# Tuning an antibody against an acyl carrier protein

On one face of an acyl carrier protein from Algibacter, a glycine-rich stretch flanked by aspartates lies beside a patch of methionine, isoleucine and leucine side chains. This is the surface our binder, an antibody Fv, covers. None of the designs here has been made or tested, so every structure and binding effect is a prediction.

The target: MNDIILKYIKEDLLNNEIEDDFDDSEDLLGGGILDSLGMVQLIAFVENEFKIQVGPEDMIIENFMTVGHIVNYIKGK

The starting Fv: VH: EVQLVESGGGLVQPGGSLRLSCAASGFTFSRDFIHWVRQAPGKGLEWVGAIWPRSGYTNYADSVKGRFTISADTSKNTAYLQMNSLRAEDTAVYYCARSGYAGVILILDYWGQGTLVTVSS VL: DIQMTQSPSSLSASVGDRVTITCRASQVIESLVAWYQQKPGKAPKLLIYANSYLQSGVPSRFSGSGSGTDFTLTISSLQPEDFATYYCQQEHRNLYTFGQGTKVEIK

This is the structural model for those sequences.
Amino acid sequence: MNDIILKYIKEDLLNNEIEDDFDDSEDLLGGGILDSLGMVQLIAFVENEFKIQVGPEDMIIENFMTVGHIVNYIKGK
Amino acid sequence: EVQLVESGGGLVQPGGSLRLSCAASGFTFSRDFIHWVRQAPGKGLEWVGAIWPRSGYTNYADSVKGRFTISADTSKNTAYLQMNSLRAEDTAVYYCARSGYAGVILILDYWGQGTLVTVSS
Amino acid sequence: DIQMTQSPSSLSASVGDRVTITCRASQVIESLVAWYQQKPGKAPKLLIYANSYLQSGVPSRFSGSGSGTDFTLTISSLQPEDFATYYCQQEHRNLYTFGQGTKVEIK
């Protein structure tokens, strides 16, 4: 799961334009990796790729702050 | 209650320097992002730049790159705008604003009342 | 950079009127547009975020819509406290751009 999500961020959202690599512990918004639109697009990707639905009650930054948080959220579904 | 208070504005000559402060309270300063937005007299809003205090990441509008620097001191809950090589077109009210979270996105939900910078001979 | 162009630059309206303000992005982007109200001598106040979501404490007569390059703010029934200048704003790759503003004046 980590590699699939990291690959999507790096290749599709960032167009391989990031100079510094990052791992599953980096704060996606707070670290400047994604903007808010990128986060929304990432969550849509996660829903489609892992065949889950993120309800309004789960649309909180605490579930999606890092790739590690996203993987943990998927696992609890 | 979330509050942002700008200070440090005043009159400065072209080519001079000035440092603005944005004192923050009522939220987790290191988690939320601080923006600077300016408004020239009688004109619209212009974004200047932002800092993510937790990471120290900054970004700037092209109009100020190389002249302005944003920094933060998390121990004081304060962001700073260092302005160098000031020009007459930098004359404006300077606001600081917080971007907090609405769910998973960032929004500029709280603004200070601004501090006036006048660049004039 | 993305330019945001508001239309009209100003308008005059009466209490009770329906007011529509438009904002056009210079490029087609998937974007999250916000709308702000600013009264003279005051800081801007967030009204709408992510194109259509109403900020807490903002009256339901305010609404936002749009996608692609065209976004609108609508005031369904103008109230005396709504005479102000309105700004759109978008975020693209961590850069923020405001429209030039629309002044709403009493007729």
């Amino acid at each position: 799961m980590n590699d699939i999500i990291l690959k999507y961020i790096k290749e599709d959202l960032l167009n391989n334009e990031i100079e510094d690599d990052f791992d599953d512990s980096e704060d996606l918004l707070g670290g400047g990796i994604l903007d808010s639109l990128g986060m929304v697009q990432l969550i849509a990707f996660v829903e489609n790729e892992f065949k889950i639905q993120v309800g309004p009650e789960d649309m909180i930054i605490e579930n999606f702050m890092t790739v590690g948080h996203i993987v943990n959220y998927i696992k609890g579904k | 209650e979330v509050q942002l208070v700008e200070s440090g504005g005043g009159l400065v000559q072209p080519g001079g320097s000035l440092r603005l402060s944005c004192a923050a309270s009522g939220f987790t300063f290191s988690r939320d992002f601080i923006h600077w937005v300016r408004q020239a007299p009688g004109k619209g809003l212009e974004w200047v730049g932002a800092i993510w205090p937790r990471s120290g990441y900054t970004n700037y509008a092209d109009s100020v790159k190389g002249r302005f620097t944003i920094s933060a001191d998390t121990s004081k809950n304060t962001a700073y705008l260092q302005m160098n090589s000031l020009r007459a077109e930098d004359t404006a009210v300077y606001y600081c604003a917080r971007s907090g979270y609405a769910g998973v996105i960032l929004i500029l939900d709280y603004w200070g009342q601004g501090t006036l910078v006048t660049v004039s001979s | 950079d993305i330019q945001m162009t508001q239309s009209p630059s100003s308008l005059s309206a009466s209490v009770g009127d329906r007011v529509t303000i438009t904002c056009r992005a210079s490029q087609v982007i998937e974007s999250l547009v916000a709308w702000y109200q600013q009264k003279p001598g005051k800081a801007p106040k967030l009204l709408i975020y992510a194109n259509s979501y109403l900020q807490s404490g903002v009256p339901s007569r305010f609404s936002g819509s749009g996608s692609g390059t065209d976004f609108t703010l609508t005031i369904s029934s103008l109230q005396p406290e709504d005479f102000a200048t309105y700004y759109c704003q978008q975020e693209h790759r961590n850069l923020y751009t405001f429209g030039q503003g629309t002044k709403v004046e009493i007729k």

Numbering runs sequentially along each chain, without an antibody scheme, and binder residues are marked heavy or light. Each trial mutates the incumbent, the best design so far.

## Trial 1: heavy R31H + light E30Y + light L32P

Against the starting design, this variant loses heavily on predicted affinity. Originally, heavy Arg31 forms a salt bridge with target Glu62, light Glu30 touches target Leu37 and hydrogen-bonds to Gln41, and light Leu32 rests on target Ser36 and Leu37. The variant cannot be placed reliably, so its contacts are unknown. Lost polar pairings or a proline-distorted loop could be responsible, and the starting design stays.

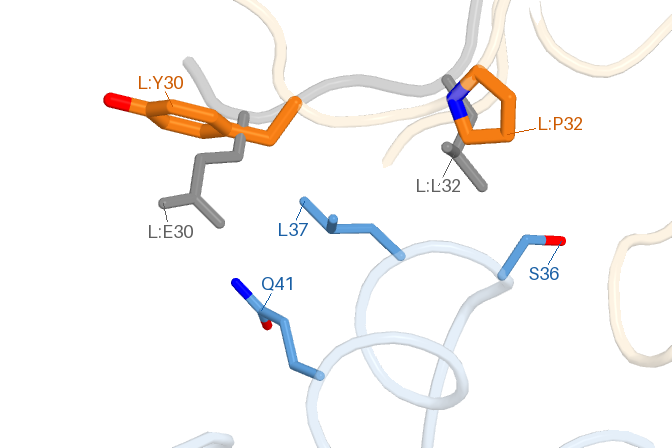
Light E30Y and L32P near target Ser36, Leu37 and Gln41, with old side chains gray, new ones orange and target residues blue. Dashes in these pictures mark polar contacts in a single prediction; the text follows the consensus of the predictions, so the two can differ.

## Trial 2: heavy F33L + heavy G103Y + light N94S

With these mutations, the binder is predicted to bind less readily. Heavy Phe33 lies against target Leu29 and Gly30, whereas leucine makes no lasting contact. Heavy Gly103 shares a backbone hydrogen bond with target Ile61, while tyrosine only grazes Met59. Light Asn94 hydrogen-bonds to the backbone of target Gly32, which serine merely brushes, along with Leu34 and Asp35. Every site gives something up, so none can take sole blame.

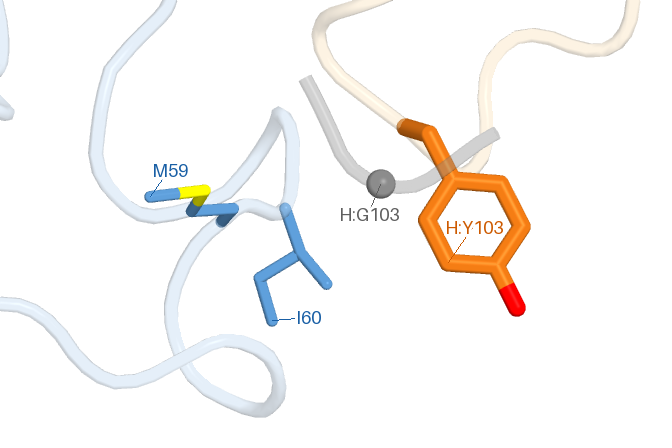
Heavy G103Y beside target Met59 and Ile60.

## Trial 3: heavy Y101G + heavy I105L + light N94D

Applied to the incumbent, this set strongly disfavors predicted binding. Beforehand, heavy Tyr101 covers target Leu29 and Ile61, heavy Ile105 meets target Ser36, and light Asn94 bonds to target Gly32. No dependable arrangement emerges afterward. Glycine removes an aromatic surface, leucine shifts a branch point, and aspartate brings negative charge near target Asp35; any of these might hurt.

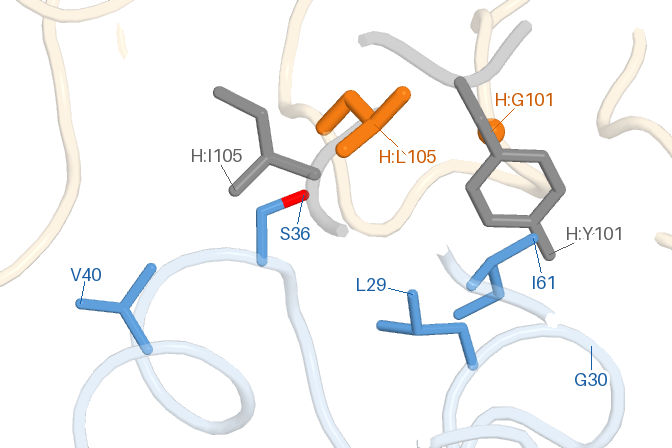
Heavy Y101G and I105L, overlaid on the earlier design's pose, with target Leu29, Gly30, Ser36, Val40 and Ile61.

## Trial 4: heavy S99A

Judged against the incumbent, this variant's modelled hold on the target is firmer. Heavy position 99, at the base of CDR-H3, has no lasting target contact as serine or alanine, so contacts do not explain the gain. Removing the hydroxyl may help the loop settle. The mutation is carried forward.

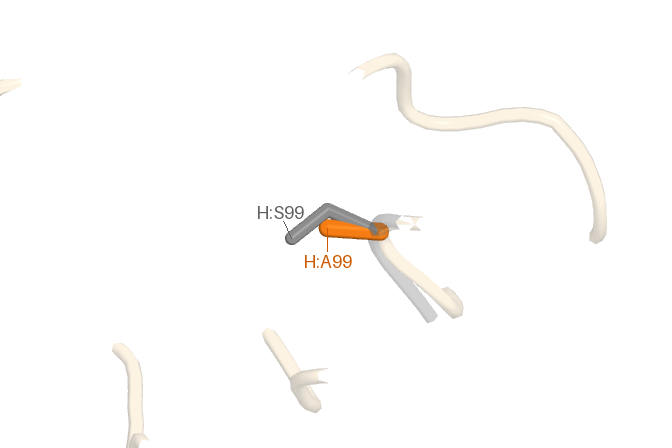
Heavy S99A, with no target residue close enough to draw.

## Trial 5: heavy I105Q

The glutamine variant loses to the incumbent on computed affinity, by a wide margin. Heavy Ile105 in CDR-H3 sits against target Ser36, and with glutamine the complex has no trustworthy pose. A flexible polar amide seems a poor substitute for a compact, branched hydrocarbon here, even beside a serine.

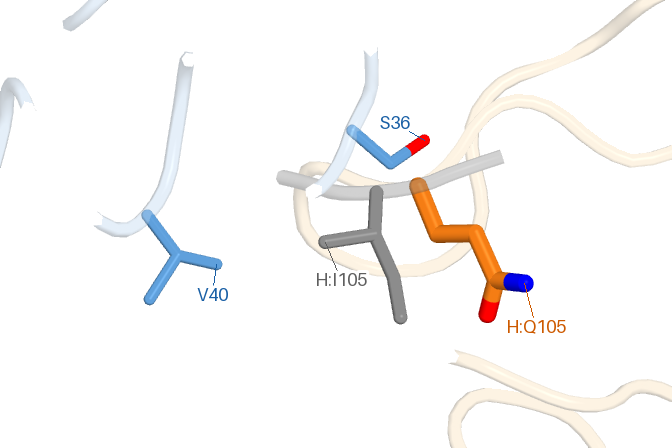
Heavy I105Q near target Ser36 and Val40.

## Trial 6: heavy Y57R

Given this mutation, the binder is expected to bind more readily. Heavy Tyr57 in CDR-H2 lies over target Gly31 and Gly32. Arginine keeps touching target Gly31 and adds a hydrogen bond to its backbone, while heavy Trp52 picks up target Gly32. Glycines leave their backbone accessible, which plausibly suits a long hydrogen-bond donor. This becomes the incumbent.

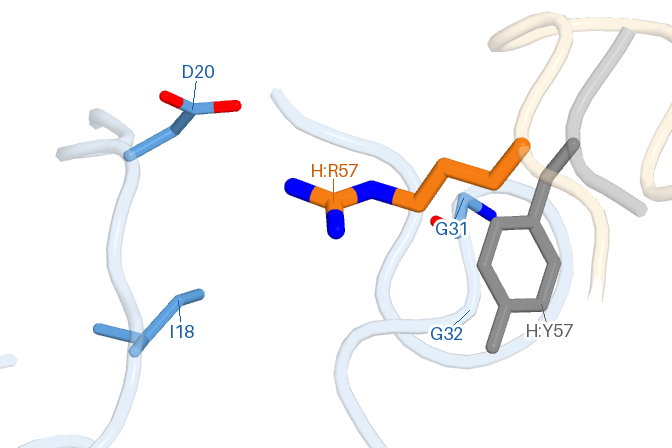
Heavy Y57R with target Ile18, Asp20, Gly31 and Gly32.

## Trial 7: heavy D32S

In the incumbent, this mutation is predicted to be binding-neutral. Neither aspartate nor serine at this CDR-H1 position steadily touches the target, which may be why removing the charge matters little. The incumbent stays.

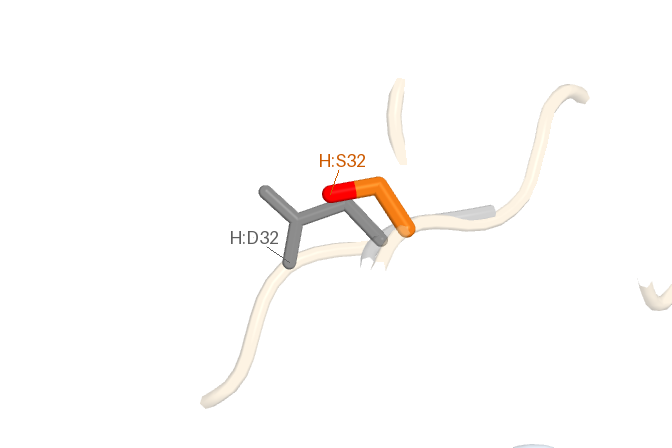
Heavy D32S, with no target residue within drawing range.

## Trial 8: heavy Y101W

Compared with the incumbent's, this variant's predicted hold is far looser. Tryptophan still covers target Leu29 and Ile61, but its surroundings change. Heavy Trp52 loses its hydrogen bond to the backbone of target Leu29 and its contact with Gly31 and Gly32, touching Asp27 instead. Heavy Ile105 gains target Val40. The larger ring may push CDR-H2 off the glycine stretch.

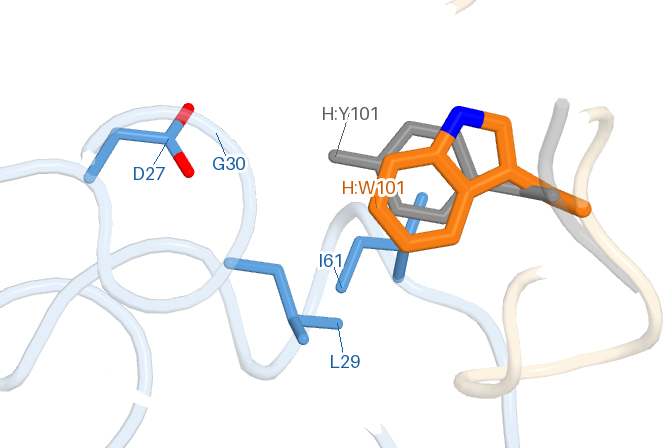
Heavy Y101W among target Asp27, Leu29, Gly30 and Ile61.

## Trial 9: light N94H

The histidine variant ties with the incumbent on predicted affinity. Like light Asn94 in CDR-L3, histidine hydrogen-bonds to the backbone of target Gly32 and touches Asp35. It also reaches target Leu34, without evident benefit. Either donor appears to serve, and asparagine stays.

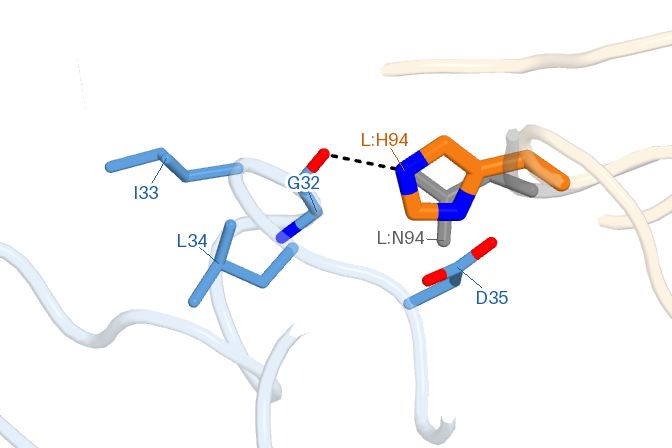
Light N94H beside target Gly32, Ile33, Leu34 and Asp35.

## Trial 10: heavy Y101V

Carrying valine here, the binder is computed to bind less readily. The shorter side chain keeps target Ile61 but lets go of Leu29, and heavy Val104 loses target Met39 and Phe64. A new salt bridge from heavy Arg31 to target Asp27 and a backbone hydrogen bond from light Asn94 to target Asp35 do not compensate. With larger and smaller replacements both faring worse, tyrosine seems well sized for this site.

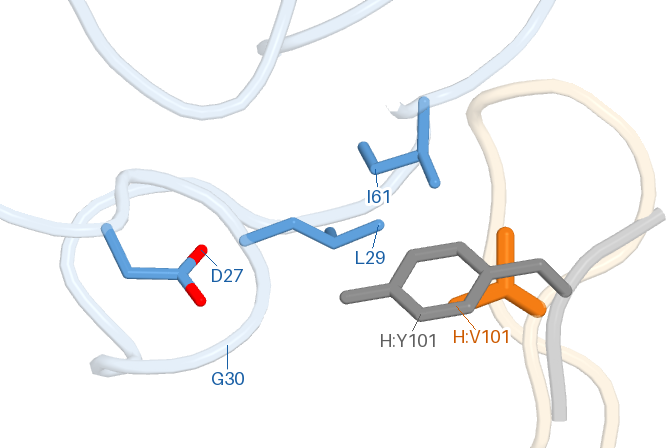
Heavy Y101V with target Asp27, Leu29, Gly30 and Ile61.

## Trial 11: heavy G103F

Introduced into the incumbent, this mutation sharply disfavors modelled binding. The backbone hydrogen bond to target Ile61 survives, heavy Val104 loses target Phe64, and light Glu91 gains a hydrogen bond to the backbone of target Ser36. These modest shifts hardly explain so large a drop. The loop may need glycine's small size or backbone freedom.

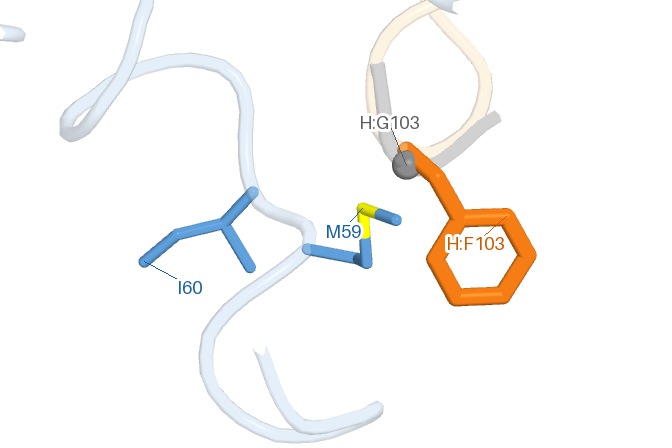
Heavy G103F next to target Met59 and Ile60.

## Trial 12: heavy W52Y + heavy L108I + light I29K

Set against the incumbent, this variant has a firmer predicted hold. Heavy Trp52 bonds to the backbone of target Leu29 and spans Gly30 through Gly32. Tyrosine retains target Gly30 and hydrogen-bonds to Asp27, a natural partner for its hydroxyl. Heavy position 108 and light position 29 make no lasting target contact before or after.

Elsewhere, light Glu30 regains the hydrogen bond to target Gln41 seen at the start. Light Glu91 no longer crowds the like charge of target Asp35, though light Asn94 loses touch with that residue. The new bonds and reduced repulsion may all help, but no mutation can be credited alone. All three are carried forward.

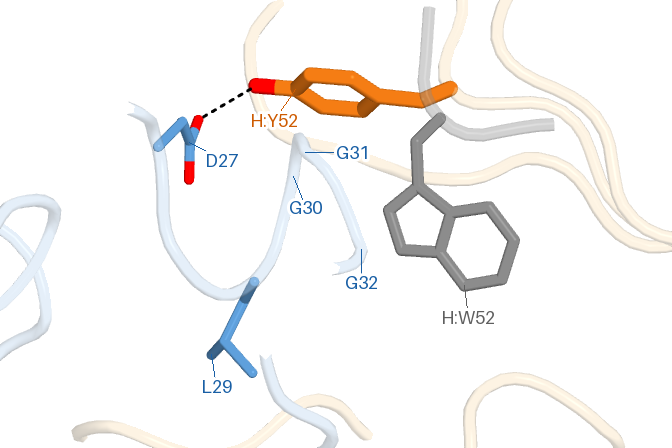
Heavy W52Y with target Asp27, Leu29, Gly30, Gly31 and Gly32.

## Trial 13: heavy G100E + heavy I107V + light Y53I

On computed affinity, this variant draws level with the incumbent. The two CDR-H3 positions and the CDR-L2 position lack steady target contacts in either design, consistent with the tie. The mutations are not kept.

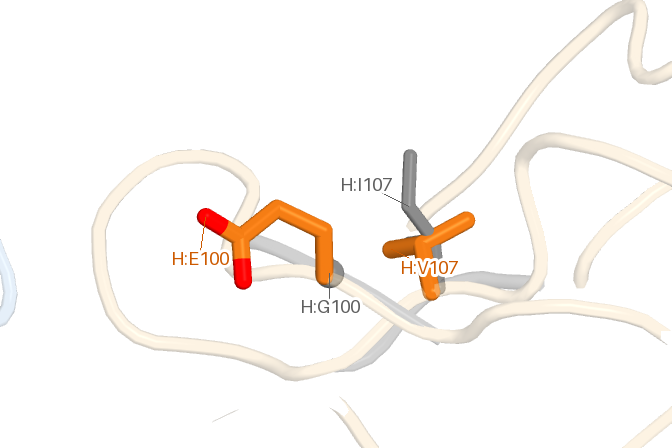
Heavy G100E and I107V, with no target residue near enough to show.

## Trial 14: heavy G103K + heavy I105Y + heavy L106K

With this CDR-H3, the binder is predicted to engage less readily. Heavy Lys103 loses glycine's backbone bond to target Ile61 and only skims Met59 through Ile61. Heavy Tyr105 meets target Val40 instead of Ser36. Heavy Lys106 preserves its backbone bond to target Ser36 and adds contact with Leu29.

Target Asp27 trades its hydrogen bond from heavy Tyr52 to heavy Tyr101, and heavy Arg57 reaches target Gly32. The loop seems to sit less favorably despite these new contacts, and the incumbent stands.

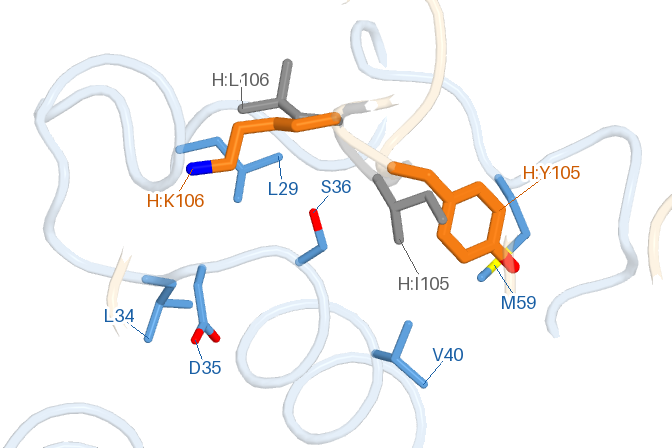
Heavy L106K and I105Y with target Leu29, Leu34, Asp35, Ser36, Val40 and Met59.

## Trial 15: heavy R31D

Applied to the incumbent, this charge reversal is neutral for predicted binding. Heavy Arg31 forms a salt bridge with target Glu62 and leans on Met65, while aspartate holds neither. Salt bridges exposed to water often contribute little, which may be the case here. Arginine stays.

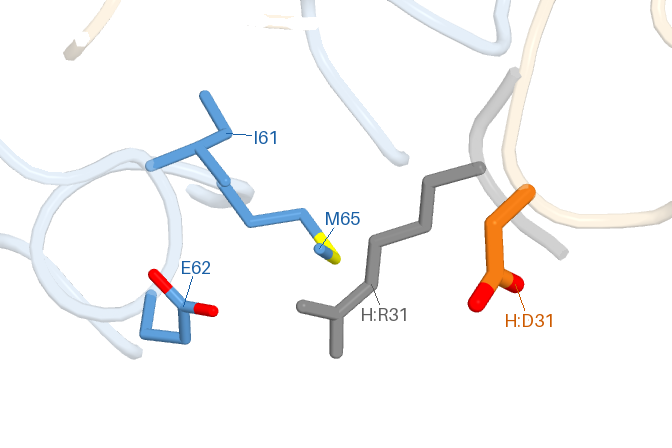
Heavy R31D near target Ile61, Glu62 and Met65.

## Trial 16: heavy R54Q

This variant's modelled hold is neither firmer nor looser than the incumbent's. Heavy Arg54 pairs with target Asp27 in the starting design, but has no lasting contact in the incumbent. Glutamine has none either, so there is apparently little to lose. It is not adopted.

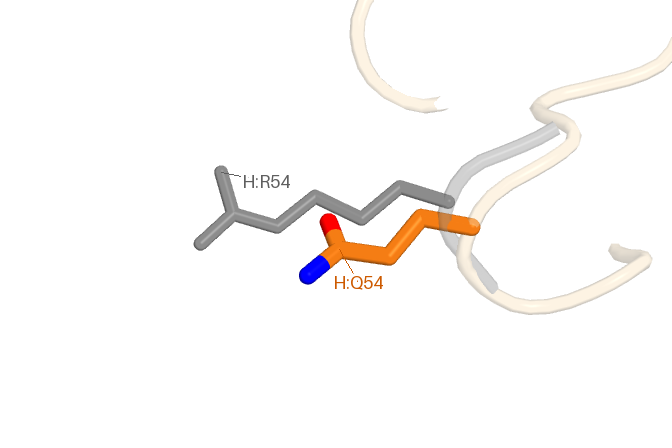
Heavy R54Q, with no target residue close enough to appear.

## Trial 17: heavy G100E

Against the incumbent, this single mutant ties on expected affinity. Neither glycine nor glutamate engages the target, so this CDR-H3 position seems to have room for a side chain. The incumbent is unchanged.

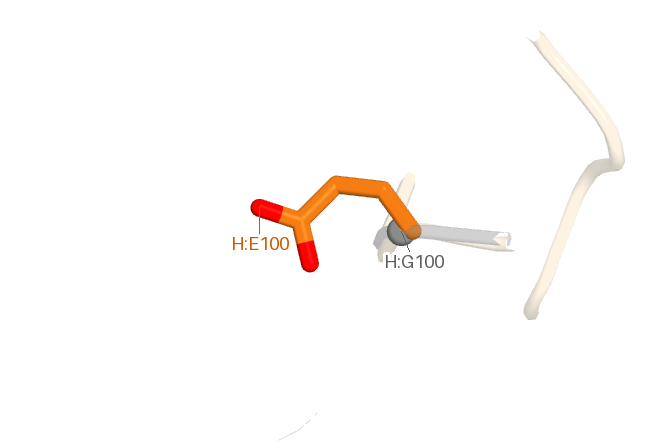
Heavy G100E, with no target residue in drawing range.

## Trial 18: light Y53I

With isoleucine here, the binder is predicted to bind about as before. Neither side chain steadily contacts the target from CDR-L2, and the result agrees with the combined tie in trial 13. Tyrosine remains.

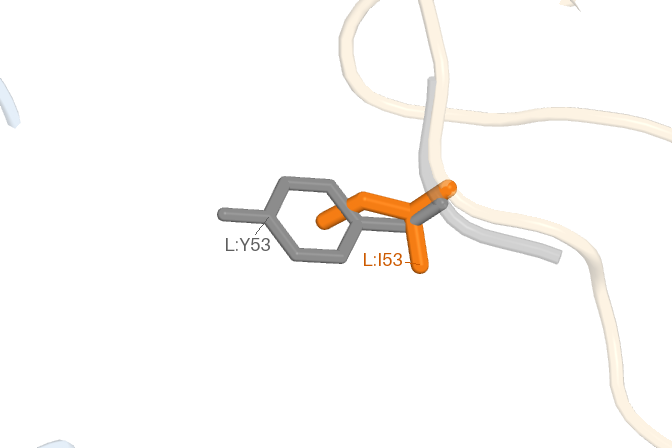
Light Y53I, with no target residue near enough to draw.

## The final design

The best design is the incumbent from trial 12, carrying heavy W52Y + heavy Y57R + heavy S99A + heavy L108I + light I29K. Its predicted binding is far better than the starting design's, and its interface is modelled with confidence.

The final Fv: VH: EVQLVESGGGLVQPGGSLRLSCAASGFTFSRDFIHWVRQAPGKGLEWVGAIYPRSGRTNYADSVKGRFTISADTSKNTAYLQMNSLRAEDTAVYYCARAGYAGVILIIDYWGQGTLVTVSS VL: DIQMTQSPSSLSASVGDRVTITCRASQVKESLVAWYQQKPGKAPKLLIYANSYLQSGVPSRFSGSGSGTDFTLTISSLQPEDFATYYCQQEHRNLYTFGQGTKVEIK

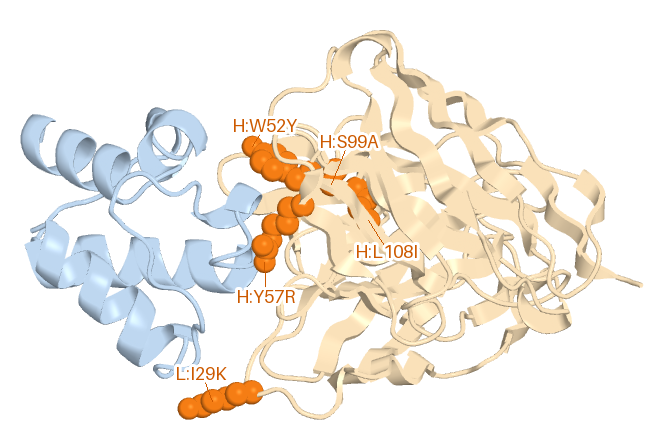
The whole final complex, with the target pale blue, the binder pale orange and side chains that differ from the start as orange spheres.

## What this target wants

The predictions favor a closely fitted CDR-H3. Heavy Tyr101 supplies a medium-sized aromatic ring over target Leu29 and Ile61, and heavy Gly103 pairs its backbone with target Ile61. Heavy Val104, never mutated here, sits among target Met39, Ile43, Met59, Ile60 and Phe64. Target Ser36 meets both the branched, nonpolar heavy Ile105 and the backbone of heavy Leu106.

Around that loop, they favor hydrogen-bonding side chains: heavy Arg57 to the backbone of target Gly31, and light Asn94 or His94 to that of target Gly32. The best design also pairs heavy Tyr52 with target Asp27 and light Glu30 with target Gln41, although neither contribution is isolated. Away from the contacts, alanine is preferred to serine at heavy position 99.

Heavy positions 31, 32, 54 and 100 and light position 53 tolerate the single mutations tried. What the predictions warn against is enlarging or shrinking heavy Tyr101, adding bulk at heavy Gly103, or putting a polar glutamine in place of heavy Ile105.